# Tuning a nanobody against a DUF4911 protein

The target, a DUF4911 domain-containing protein from Thermodesulfobacteriota: MTNLPSDQNRCCRALYLRIAPARIGLLKFLLEGYDNLAVLSTDEARSGCVRLLVPRSRYQELMRFLTAIAGKLHA

The starting nanobody: QVQLQESGGGLVQAGGSLRLSCAASGGTSSIDAMGWFRQAPGKEREFVAASDWNDGSTYYADSVRGRFTISRDNAKNTVYLEMNSLKPEDTAVYYCAAQNIWVSDYYNPAIYAFWGQGTQVTVSS

The site combines a target strand, Leu15 to Arg18, with a helical face running from Tyr59 toward His74. The nanobody reaches both mainly through CDR3, where substitutions lie unless noted. Numbering is sequential along each chain, not an antibody scheme.

All structures and binding outcomes here are computed, not measured. Each round alters the parent, the best design so far.

## D105P

Asp105 forms a salt bridge with target Arg13 and touches Leu15 and Tyr59. Is proline tolerated?

No, predicted affinity falls, and no reliable pose emerges. Proline's rigid backbone may matter more than the lost charge.

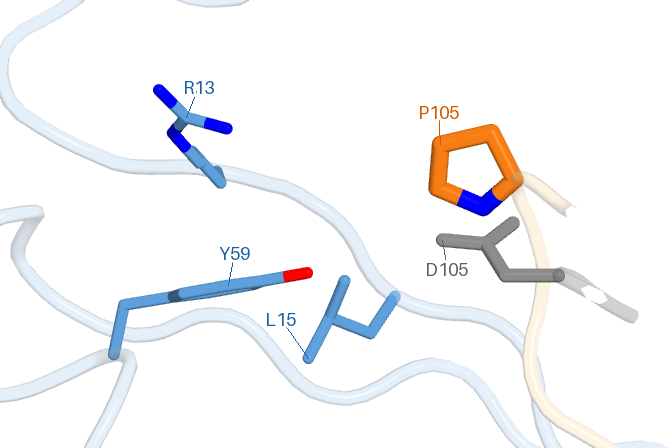
D105P by target Arg13, Leu15 and Tyr59, with the old side chain gray, the new orange and the target blue. The close-ups each come from a single predicted structure, whose polar contacts are dashed; only those that persist from model to model count as bonds in the text.

## I101L and S104G

Ile101 rests on target Ile19, Leu66 and Ala70; Ser104 pairs with Tyr16's backbone. Does changing both gain or lose affinity?

It loses predicted affinity, and the pose becomes uncertain. Leucine may fit differently, or glycine may loosen the pairing.

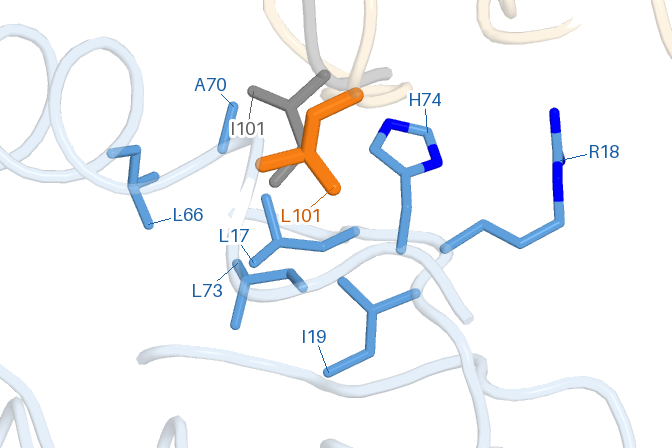
I101L by target Ile19, Leu66 and Ala70.

## N100S, I101E, S104W and N108D

Asn100 and Asn108 hydrogen-bond to the target's helical face, while Ile101 and Ser104 reach the strand side. Can this variant match the parent?

No, it is predicted to fall far short, without a dependable pose. Glutamate among nonpolar residues is one plausible cause.

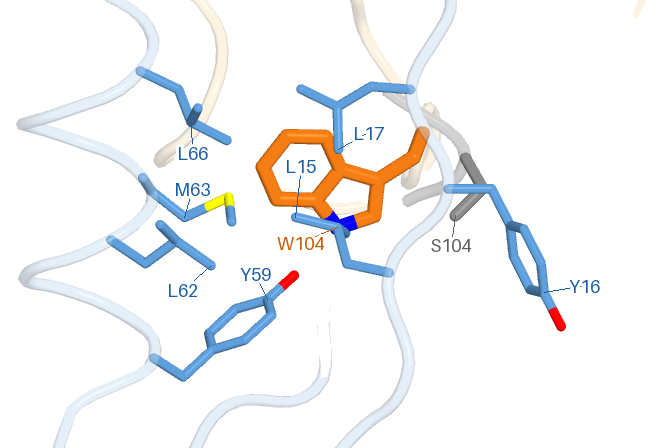
S104W overlaid on the parent's pose, near target Leu15, Tyr16 and Leu17.

## N100T and S104R

Asn100 bonds to target Thr67 and His74, and Ser104 to Tyr16. Are threonine and arginine tolerated?

No, modelled affinity drops. With the pose unresolved, neither substitution can be singled out.

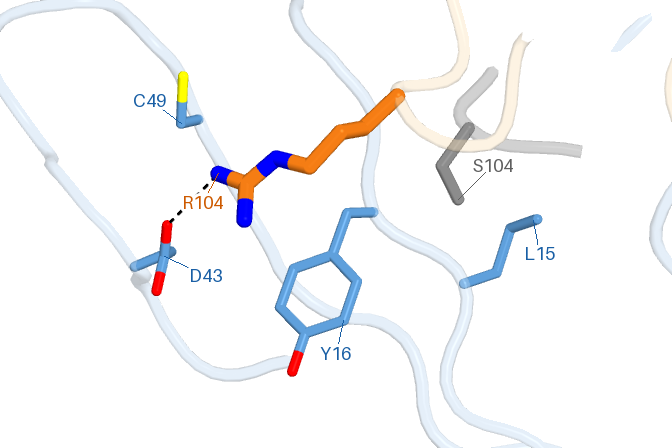
S104R near target Leu15, Tyr16 and Asp43.

## N100Y

Besides its hydrogen bonds, Asn100 touches target Ala70. Does tyrosine gain or lose affinity?

It gains greatly in predicted affinity and becomes the parent. Tyr100 lies across target Ala70, Gly71 and His74, and Ile101 shifts from Leu66 to Leu73. Alanine and glycine leave a shallow surface, which a broad ring probably covers well.

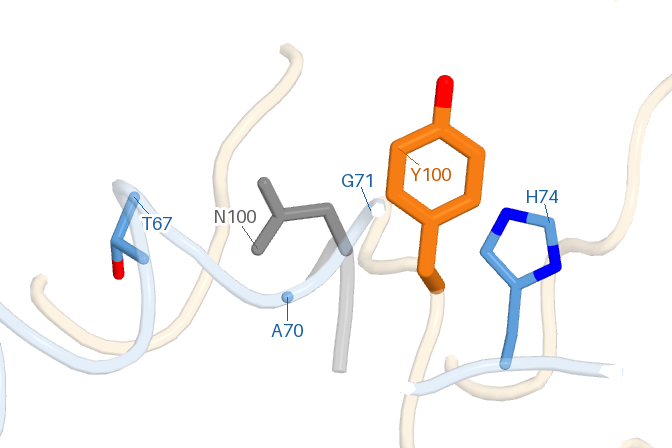
N100Y by target Ala70, Gly71 and His74.

## Y100E and V103P

Tyr100 covers that shallow patch, and Val103 contacts target Leu15 and Leu17. Do glutamate and proline keep pace with the parent?

No, computed affinity is far lower, with no trustworthy pose. Losing the ring, constraining the backbone, or both could be responsible.

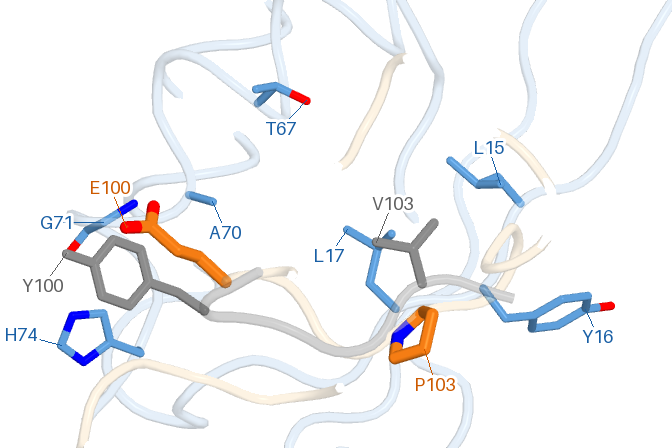
Y100E and V103P overlaid on the parent's pose, near target Leu15, Leu17 and Ala70.

## D32S, Q99R, Y107G and N108F

Asp32 (CDR1) and Gln99 only graze the target; Tyr107 and Asn108 hydrogen-bond to its Arg13 and Tyr59. Is replacing them all tolerated?

No, predicted affinity drops steeply. The pose is too uncertain to reveal why.

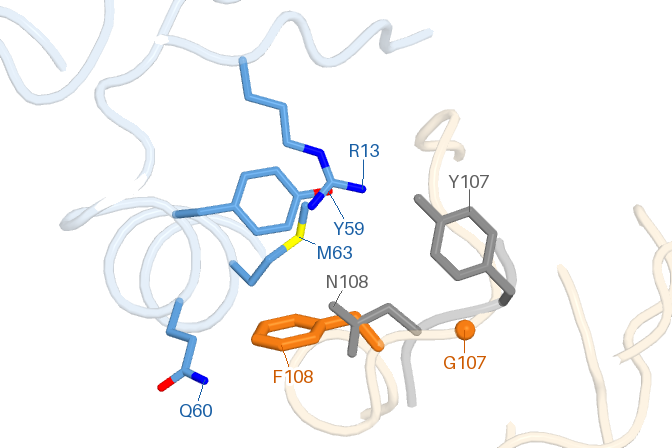
N108F and Y107G near target Arg13, Tyr59 and Met63.

## Q99G

Gln99 brushes target Thr67 and Ala70. Does glycine raise or lower affinity?

It lowers modelled affinity. Gly99 makes no lasting contact, and although nanobody Asp55 gains a salt bridge to target Arg18, Trp102, Val103 and Ala110 lose packing. Glutamine may support the loop's shape.

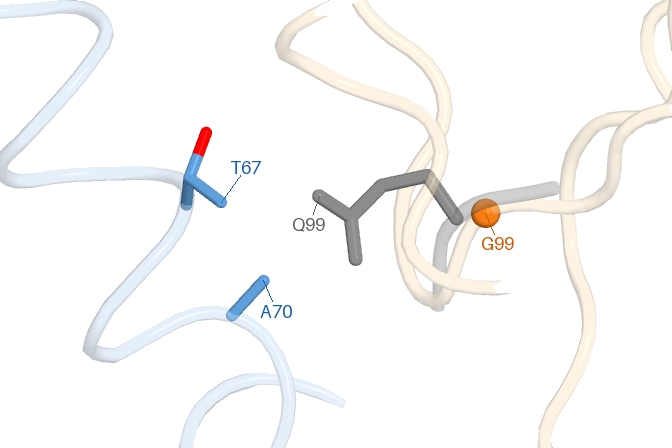
Q99G beside target Thr67 and Ala70.

## V103I and A113K

Val103 sits against target Leu15 and Leu17, while Ala113 scarcely reaches Thr67. Is this variant at least as good as the parent?

Yes, it is predicted to surpass it, and both substitutions carry forward. Ile103 also reaches target Leu66, while Lys113 lies against Thr67 and hydrogen-bonds to its backbone. Either longer side chain may help by filling a gap.

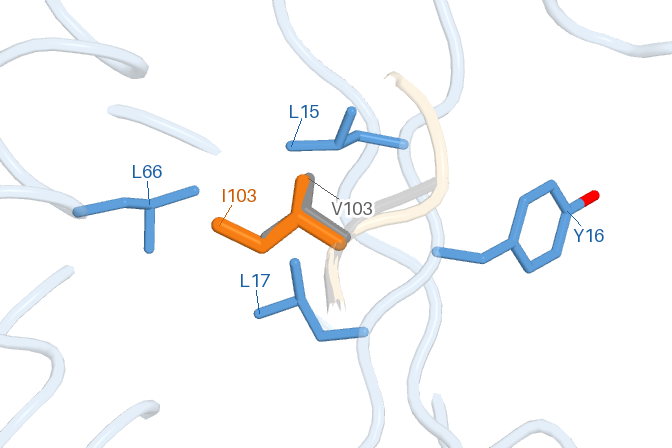
V103I among target Leu15, Leu17 and Leu66.

## I31L and D32R

In CDR1, Ile31 has no stable contact, and Asp32 now hydrogen-bonds to target His74. Are leucine and arginine tolerated?

Yes, predicted affinity is about unchanged, so the parent stays. Neither new residue holds the target, but Tyr100 picks up contact with His74. Asp32's bond appears dispensable.

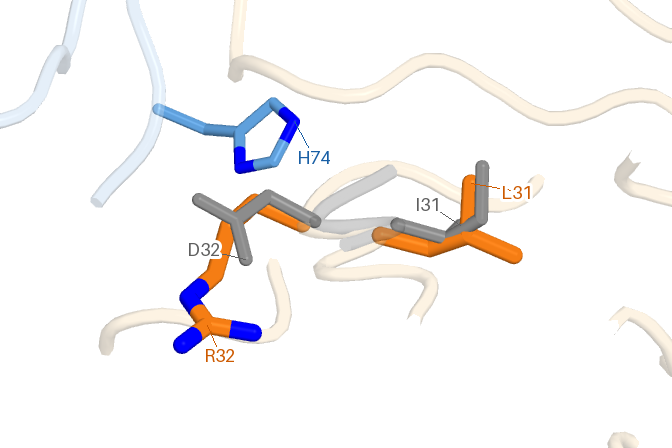
D32R and I31L near target His74.

## D52N, N54I, Y100E and S104F

In CDR2, Asp52 forms a salt bridge with target Arg18 and Asn54 leans on it. Tyr100 covers Ala70 and Gly71, and Ser104 pairs with Tyr16. Is affinity gained or lost?

Much is lost in the prediction. Ile54 still touches Arg18, Phe104 keeps the backbone pairing, and Glu100 bonds to Gly71's backbone, but Asn52 disengages. The missing salt bridge and Tyr100 ring are plausible costs.

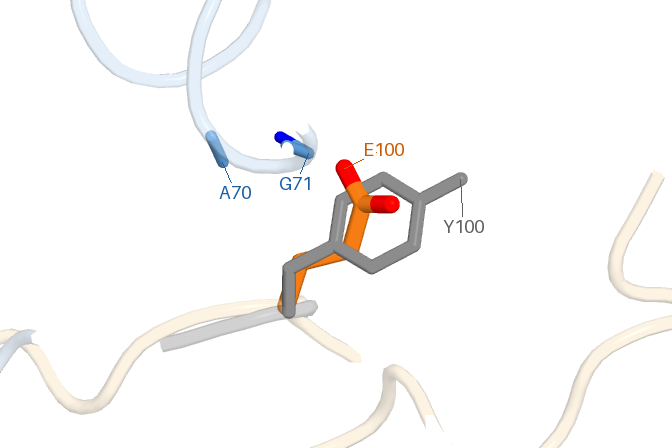
Y100E by target Ala70 and Gly71.

## D105S

Asp105 still engages target Arg13, Leu15 and Tyr59. Can serine match it?

Yes, computed affinity is about level, and the parent stays. Ser105 only skims Leu15, Tyr59 and Met63, while Trp102 regains contact with target Arg18. The Arg13 salt bridge seems unnecessary, suggesting that the earlier proline's problem lies in the backbone.

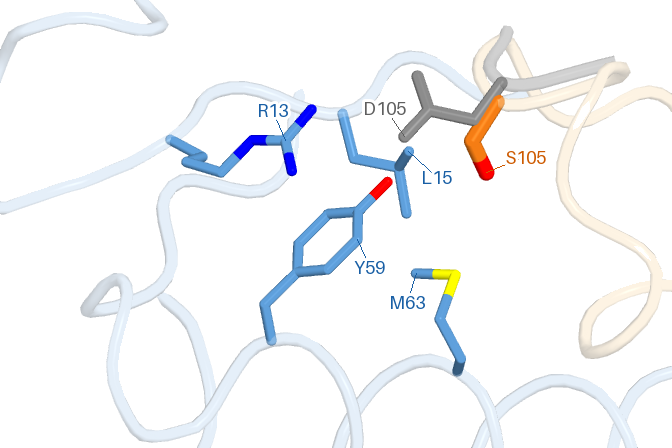
D105S near target Arg13, Leu15 and Tyr59.

## S30A, D32P, Y100S and S104T

Ser30 and Asp32 in CDR1 bond to target His74, Tyr100 lies on Ala70 and Gly71, and Ser104 holds Tyr16. Are these substitutions tolerated?

No, predicted affinity falls sharply and the pose is unsettled. Losing Tyr100's ring probably contributes.

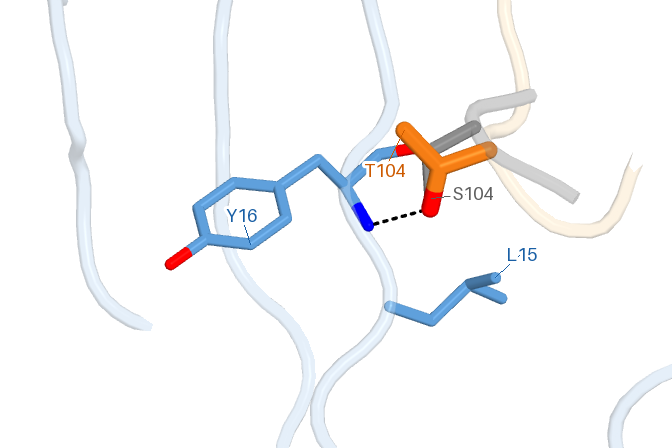
S104T beside target Leu15 and Tyr16.

## D32N, I103L, S104F and I111R

Asp32 (CDR1) meets target His74, Ile103 the leucine cluster, Ser104 Tyr16, and Ile111 Met63. Does affinity rise or fall?

Modelled affinity falls a long way, with no credible pose. Arginine may suit Met63 poorly, though nothing isolates it.

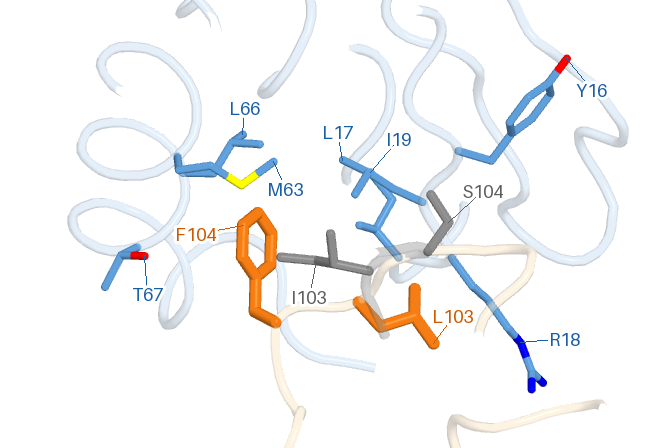
I103L and S104F near target Tyr16, Leu17 and Leu66.

## D105S, Y107W, N108H and A110T

Asp105, Tyr107 and Asn108 make polar contacts with target Arg13 and Tyr59; Ala110 touches Met63 and Thr67. Does this variant measure up to the parent?

Yes, it exceeds it in predicted affinity and becomes the parent. His108 rests on target Met63, Thr110 extends to Arg64, and nanobody Asp32 trades His74 for a salt bridge with Arg18. Ser105 makes little contact, and Trp107 none that lasts. Since D105S alone is neutral, added helix packing is a plausible explanation.

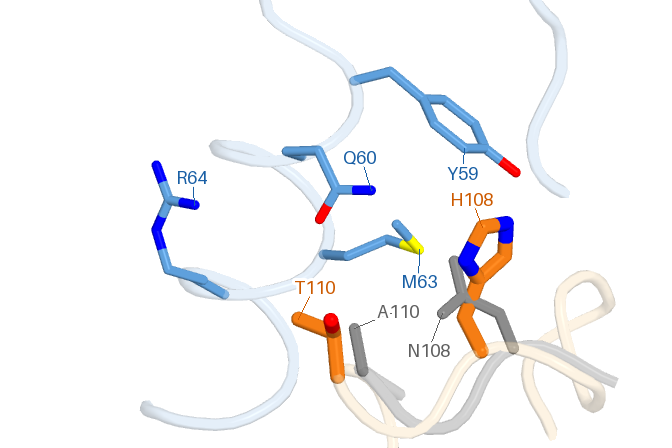
A110T and N108H by target Met63 and Arg64.

## Y100Q, I103D, S105N and T110I

Tyr100 and Thr110 lie on the target's helical face, Ile103 nestles among its leucines, and Ser105 sits at the margin. Is this set tolerated?

No, predicted affinity is far lower, and no pose is convincing. Aspartate among leucines and the missing ring are likely liabilities.

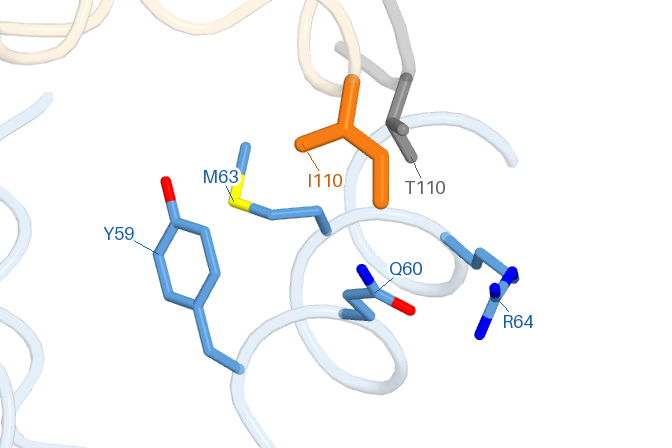
T110I near target Met63 and Arg64.

## What this target wants from a binder

The best design, predicted to bind far better than the start and with a confidently modelled interface, carries N100Y, V103I, D105S, Y107W, N108H, A110T and A113K: QVQLQESGGGLVQAGGSLRLSCAASGGTSSIDAMGWFRQAPGKEREFVAASDWNDGSTYYADSVRGRFTISRDNAKNTVYLEMNSLKPEDTAVYYCAAQYIWISSYWHPTIYKFWGQGTQVTVSS

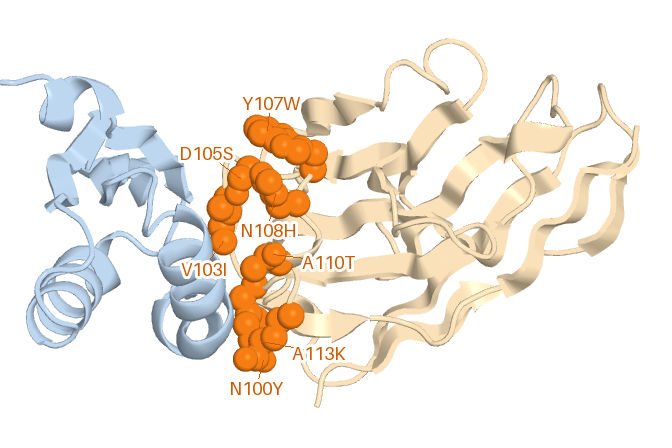
The final complex, target pale blue and nanobody pale orange, with side chains that differ from the start as orange spheres.

The predictions favor a CDR3 that pairs with the target's strand and packs along its helical face. The clearest preference is tyrosine at nanobody position 100, over target Ala70, Gly71 and His74. Branched nonpolar side chains suit 101, beside Ile19 and Leu73, and 103, among Leu15, Leu17 and Leu66. Nanobody Trp102 and Ser104 make backbone bonds to target Arg18 and Tyr16.

Along the helix, the favored design sets His108, Thr110 and Ile111 against target Met63, and Lys113 against Thr67. Acidic nanobody residues at 32 and 52 meet target Arg18, whereas the salt bridge to Arg13 appears optional.

The predictions disfavor proline at 105 and glycine at 99. Variants that replace Tyr100 or Ser104, or put a charge at 101, 103 or 111, also fare worse, but those substitutions always come with others, so their individual costs remain uncertain.